A site made largely of helices, with leucines, valines and methionines mixed among charged side chains, poses a double chemical problem. A binder has to cover the greasy surface closely, yet leave each nearby charge with either water or a polar partner. The target here was an ArnR1-like winged helix-turn-helix domain-containing protein from Candidatus Marsarchaeota group 2, and the binder was a nanobody of 118 residues. Every structure and reported effect came from a computational prediction of the interface, not from measurement.

Target sequence: MERQRFDFLNLSVRGLVVLLMTKKKGYICTQDVRKLYSLHKRSKRSAGFLVNMVENGHLKRVARDRYVLTPKAELAIDLLMKRLQLLTQQEIDGKVPQMVTV

Starting nanobody: QVQLQESGGGLVQAGGSLRLSCAASGTTGSTLMDGWYRQAPGKEREFVATILFFLLTNYADSVKGRFTISRDNAKNTVYLQMNSLKPEDTAVYYCAVFLMSPLSRFYWGQGTQVTVSS

Backbone model:
């Protein structure tokens, strides 16, 4: 099997982790991002990060400093989980490719 | 070299609890997913629980509500808390990790025996 990159999310690893936390909590705010990445409590990086994710169609702002997943992001997370389950089953069955990009 | 070390298995009475640990060393990439799998005598290895980036959990129906997977990133260790154990939970339990490296692959531990007596 040829190497495959995990391209359908079109996200950085940090972006993926933010989406997963949002899925788990139901929403995300700048404090969550600062805690997740050990940023200083006055850091503006967390707000810029969330705004970029809204612009890219992964989050929707629903109130001051409160963001939820878009339907596109919900679907993308569901597909990721299903793909990982498939890869795990292939590994148990002895069919895992020599190299896999997620 | 990636090495996974399971611990915490043993003999326990039905209704009891055990906590399995899997400490990873030698990792050069980010862990995307950790998992626990089990194999009873004469059966195929089966899925028990996974955790994606220490955040999203998934469980086999047979263990939902009784088992909890968690991860301590600082210790690079994944746990399986097993409560309300049943004789049918008897198996060798294996941890597995999937790394995000360019050569992504699964790594498996050697397994730890869990025996649940009635």

Numbering runs sequentially along each chain and follows no antibody scheme. At the start, the nanobody's CDR2 loop lay against the target's helical stretch from Val13 to Lys24, and CDR1 touched target Leu84. CDR3 and the framework residues Tyr37 and Trp108 met target Leu87, Thr88, Glu91 and Ile92. Each mutant was made from the template, meaning the best design so far.

The first mutant changed Ser30 to Asn in CDR1, with Leu103 to Gly and Ser104 to Ala in CDR3. None of the old residues had a steady hold on the target. Predicted binding was essentially unchanged, and the template was kept. The replacements found no lasting partners either, which probably explains the indifference.

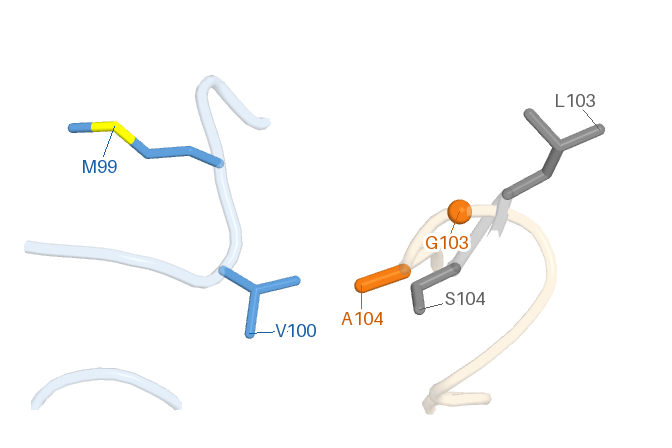
Leu103 to Gly and Ser104 to Ala, with old side chains in gray, new ones in orange, and target Met99 and Val100 in blue. Here and below, any dashes link polar atoms that lie close in one sampled model; the discussion ignores those that don't recur across predictions.

The next combined Leu32 to Phe, Leu55 to Arg and Leu56 to Ala. In CDR1, Leu32 had touched target Leu84. In CDR2, both leucines had rested on target Leu20 and Lys24, with Leu55 also reaching Met21 and Leu56 reaching Lys23. The mutant ranked far worse. It could not be placed reliably, so no new contacts could be read. An arginine near two lysines, lost hydrophobic surface and a bulkier CDR1 were all plausible causes.

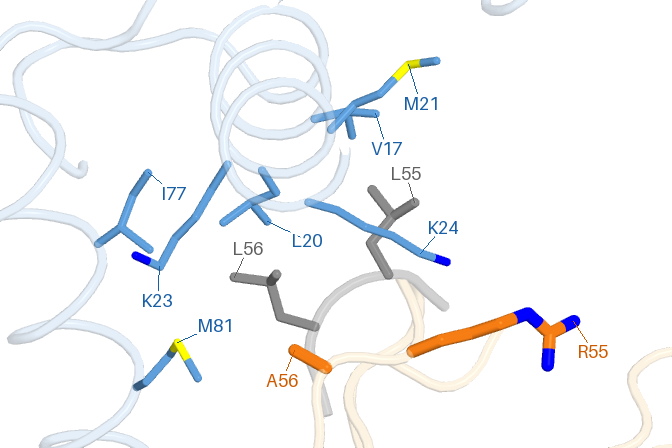
Leu55 to Arg and Leu56 to Ala, beside target Leu20, Met21, Lys23 and Lys24.

Leu56 to Phe was paired with Ser104 to Asn. Only the leucine had steady partners, target Leu20, Lys23 and Lys24. The modelled interaction got weaker. The binding position was again uncertain, so contacts offered no explanation.

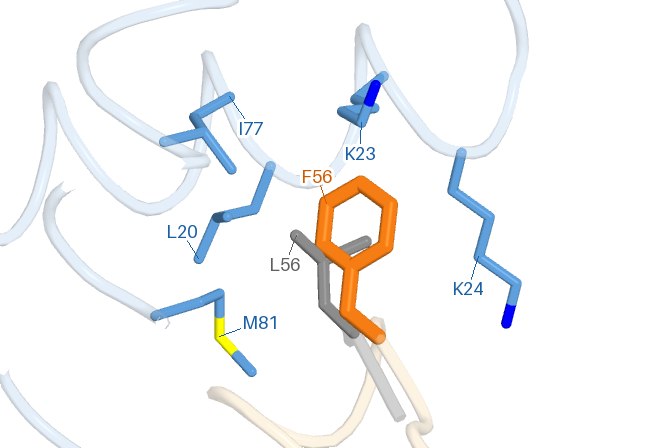
Leu56 to Phe, among target Leu20, Lys23, Lys24 and Met81.

Leu56 to Tyr then came with Leu52 to Ala. While Leu56 lay by the target's lysines, Leu52 of CDR2 had nestled among target Leu20, Leu80, Met81 and Leu84. Predicted binding was reduced. Ala52 only grazed Leu84, Tyr56 touched Met81, and the nanobody shifted, losing contacts that included the hydrogen bond from its Tyr37 to target Thr88. Alanine was probably too short to bridge the two helical stretches, although its effect was not isolated.

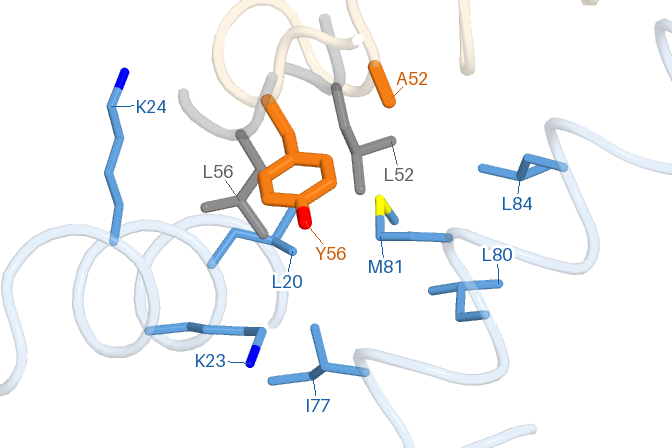
Leu52 to Ala and Leu56 to Tyr, with target Leu20, Lys23, Lys24, Leu80, Met81 and Leu84.

Another mutant joined Leu55 to Val, Leu56 to Tyr and Phe106 to Asn. The leucines had covered the target's patch from Leu20 to Lys24, and Phe106 of CDR3 had leaned on target Leu87, Thr88 and Glu91. This design ranked better and became the template.

Val55 kept Leu20 and Met21 and formed a backbone hydrogen bond with Lys24, while Tyr56 added Met81 to the old leucine's partners. Asn106 made hydrogen bonds with Thr88 and Glu91, though the nanobody moved and its Tyr37 lost the bond to Thr88. An amide may suit a hydroxyl and a carboxylate better than a phenyl ring does, but the gain belonged to the substitutions as a group.

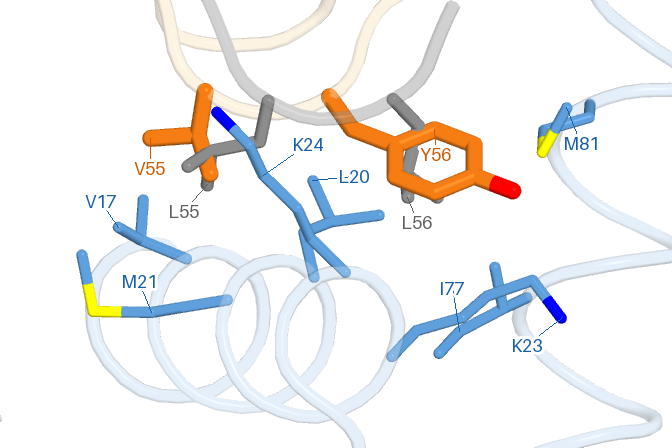
Leu55 to Val and Leu56 to Tyr, near target Leu20, Met21, Lys23, Lys24 and Met81.

Phe53 to Tyr added a hydroxyl to a CDR2 ring that sat against target Val13, Leu16, Val17 and Leu20. The result was a weaker modelled interaction. Tyr53 retained only Val17 and Leu20, and the shifted loop lost contacts with target Lys24 and Leu36. A hydroxyl is costly to bury without a partner, and this nonpolar patch probably offered neither a partner nor spare room.

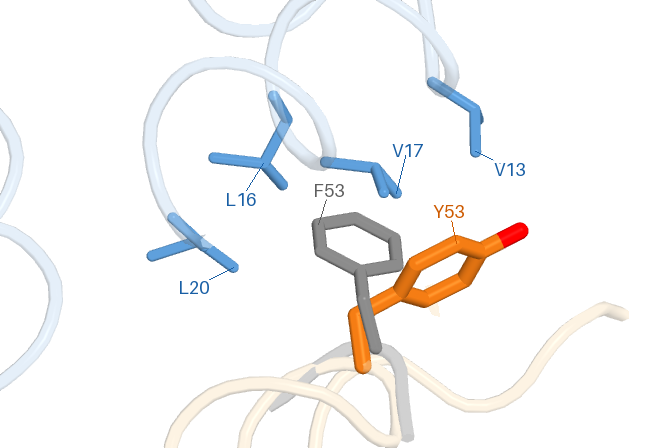
Phe53 to Tyr, facing target Val13, Leu16, Val17 and Leu20.

Met33 to Trp and Val55 to Tyr were tried together. Met33 of CDR1 had touched target Leu84, and Val55 had engaged Leu20, Met21 and Lys24. Predicted binding was greatly reduced. No dependable arrangement of the complex emerged, and either large ring might have crowded a closely fitted surface.

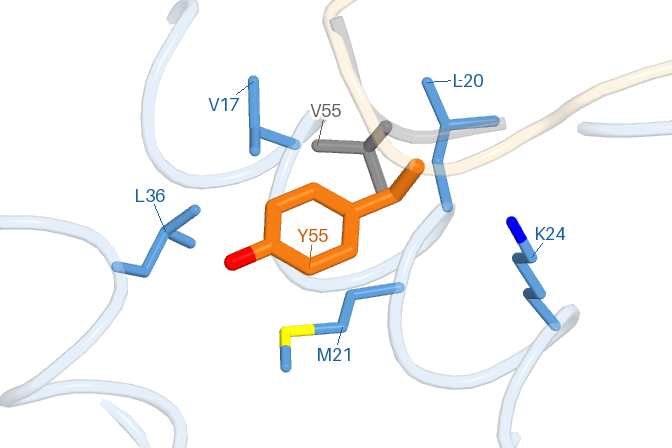
Val55 to Tyr, with target Val17, Leu20, Met21, Lys24 and Leu36.

Thr57 to Glu altered a CDR2 residue that had no regular partner on the target. Predicted binding improved, and the substitution was carried into the template. Glu57 formed a salt bridge with target Lys24. The longer, negative side chain likely reached a charge that threonine had left unused.

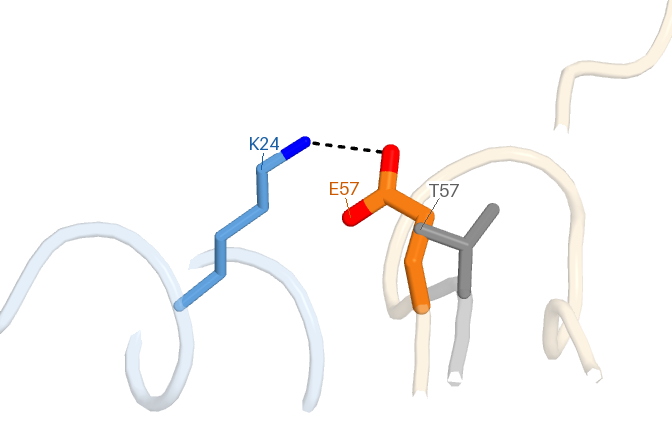
Thr57 to Glu, beside target Lys24.

Phe53 to Trp came next, with Leu103 to Met. Phe53 still occupied its nonpolar patch, and in this template Leu103 lay against target Arg5 and Phe6. The pair ranked far worse. In a shifted complex, Trp53 lost Leu16, Met103 merely brushed target Met99, and the nanobody's Leu32 parted from Phe6. Taken with the tyrosine result, this suggested limited room at position 53, though the CDR3 substitution may have contributed.

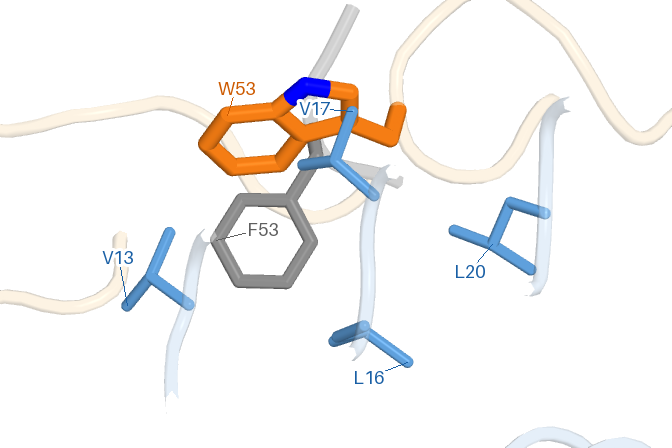
Phe53 to Trp, among target Val13, Leu16, Val17 and Leu20.

Leu103 to Gly and Ser104 to Ala then recurred, now with the leucine on target Arg5 and Phe6 and the serine just reaching Arg5. The modelled interaction stayed about as strong. The new residues only skimmed target Gln98, Met99 and Val100, and the nanobody's Leu32 again left Phe6. Those contacts near the target's amino terminus apparently counted for little.

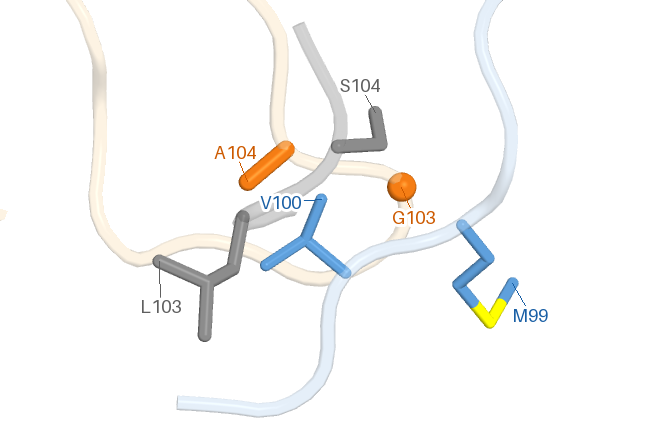
Leu103 to Gly and Ser104 to Ala near target Met99 and Val100, with the old binder laid onto the new pose.

The following mutant carried Phe54 to Tyr, Leu103 to Ala and Ser104 to Ile. Phe54 of CDR2 had touched target Leu36, while the CDR3 pair lay by Arg5. It ranked worse. None of the replacements held a steady contact. Since positions 103 and 104 had tolerated other changes, the loss of Leu36 was the likelier cause, though an unproven one.

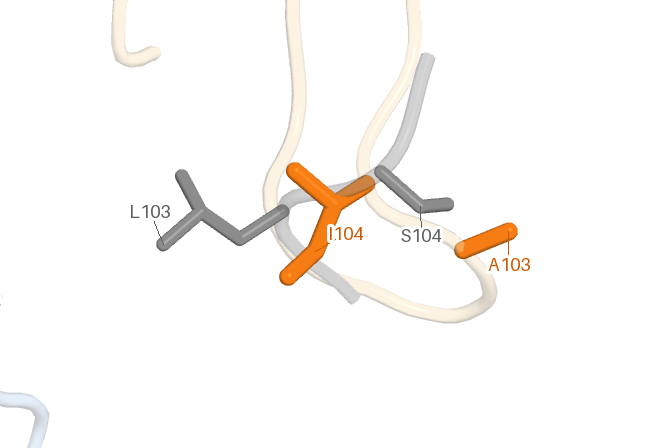
Leu103 to Ala and Ser104 to Ile, with the old binder laid onto the new pose and no target residue near enough to draw.

Glu57 to Trp replaced the side chain that paired with target Lys24. The modelled interaction became much weaker. Trp57 rested against the lysine without a salt bridge, the nanobody moved, and its Tyr56 lost hold of Lys24. Position 57 seemed to reward complementary charge more than added surface.

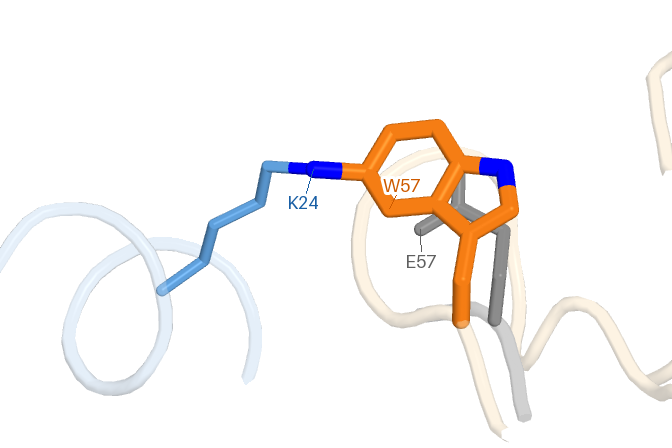
Glu57 to Trp, next to target Lys24.

Met33 to Tyr, Ser101 to Lys and Asn106 to Val formed one mutant. Met33 had touched target Leu84, Ser101 of CDR3 had no steady partner, and Asn106 had hydrogen bonded with target Thr88 and Glu91. Predicted binding was sharply reduced. Tyr33 still met Leu84 and Lys101 remained free, while Val106 touched Thr88 and Glu91 without hydrogen bonds. As the nanobody shifted, its Trp108 also lost the bond to Glu91. The broken polar network was a likely cause, although added bulk at position 33 could have mattered too.

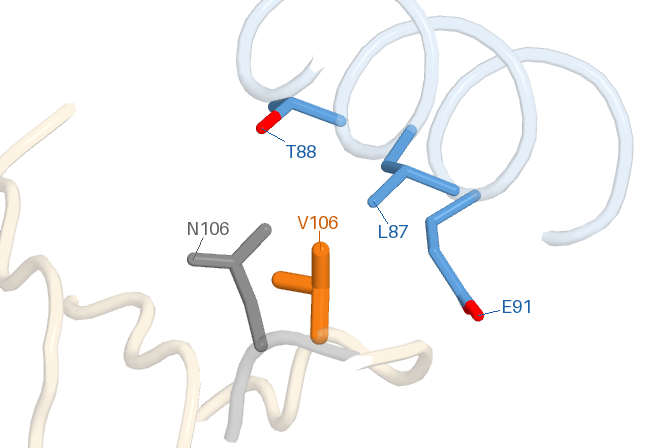
Asn106 to Val, with target Leu87, Thr88 and Glu91.

Val55 to Lys was combined with Phe98 to Met and Ser104 to Leu. Val55 had contacted target Leu20 and Lys24, Phe98 of CDR3 had covered Leu84 and Leu87, and Ser104 had grazed Arg5. This combination ranked far worse. Lys55 kept the backbone bond with Lys24 but lost Leu20, Met98 held only Leu84, and Leu104 reached Leu87. Thinner hydrophobic packing and a positive charge near the target's lysines may both have hurt.

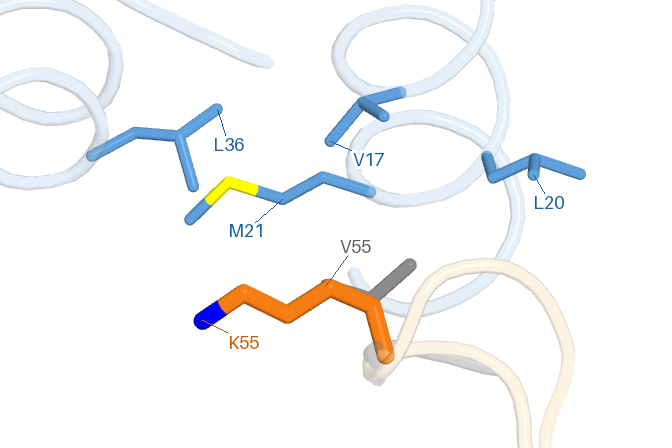
Val55 to Lys, near target Val17, Leu20, Met21 and Leu36.

Within CDR3, Ser101 to Gly, Pro102 to Phe and Ser104 to Asn came together. Pro102 had made a backbone hydrogen bond with target Arg5, and the serines had little or no contact. Predicted binding was about the same, so the template stood. Gly101 and Phe102 had no lasting partners, and Asn104 lightly touched target Leu87, Glu91 and Met99. This stretch again appeared to contribute little.

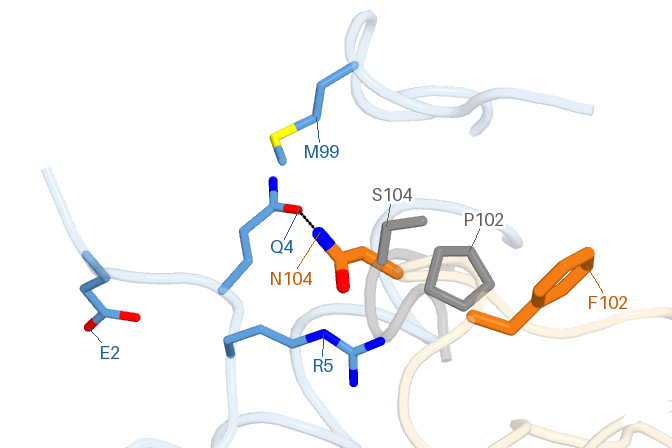
Pro102 to Phe and Ser104 to Asn, with target Glu2, Gln4, Arg5 and Met99.

Ser30 to Asn accompanied Phe53 to Leu. The serine had no steady contact, whereas the ring lay on target Val13, Leu16, Val17 and Leu20. The modelled interaction got stronger, and this mutant became the template. Leu53 kept all those partners but Val13, and the neighbouring Phe54 gained target Val17. Asn30 stayed free and had earlier been part of a neutral mutant, so a better fit by the smaller leucine was the likelier reason, though it was not tested alone.

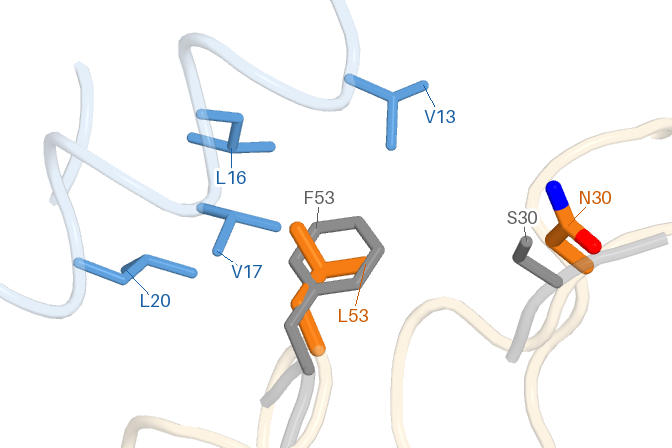
Phe53 to Leu and Ser30 to Asn, with target Val13, Leu16, Val17 and Leu20.

That design was the best overall and ranked far better than the start, with a confidently predicted interface. It carried Ser30 to Asn, Phe53 to Leu, Leu55 to Val, Leu56 to Tyr, Thr57 to Glu and Phe106 to Asn.

Final nanobody: QVQLQESGGGLVQAGGSLRLSCAASGTTGNTLMDGWYRQAPGKEREFVATILLFVYENYADSVKGRFTISRDNAKNTVYLQMNSLKPEDTAVYYCAVFLMSPLSRNYWGQGTQVTVSS

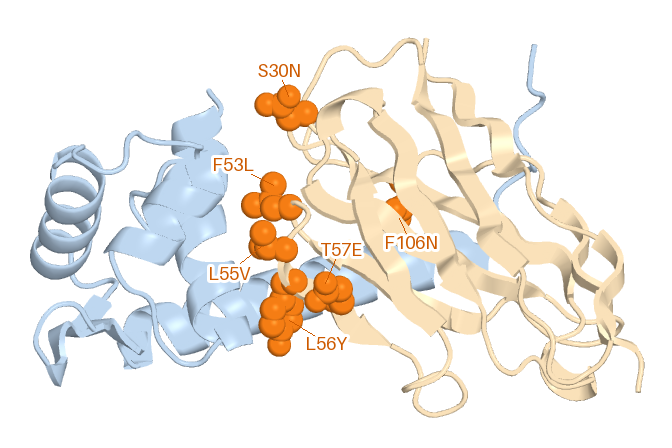
The whole final complex, with the target in pale blue, the binder in pale orange, and side chains that differ from the start as orange spheres.

Against this target, the predictions favored a closely fitted, hydrophobic CDR2 over the surface around target Leu20. On the nanobody, that meant leucines at 52 and 53, phenylalanine at 54, a compact valine at 55 and tyrosine at 56, with Leu32, Met33 and Phe98 covering target Leu84. They also favored polar partners where the target turned polar: Glu57 for target Lys24, and Asn106 with Trp108 for the region around target Thr88 and Glu91. Nanobody positions 101 to 104 appeared comparatively permissive.

The clearest things to avoid were rings larger than phenylalanine at 53 and a bulky neutral residue in place of the acid at 57. Mutants with several substitutions also argued, less directly, against positive charge or bulk at 55, large rings at 33, alanine at 52, tyrosine at 54 and a nonpolar side chain at 106.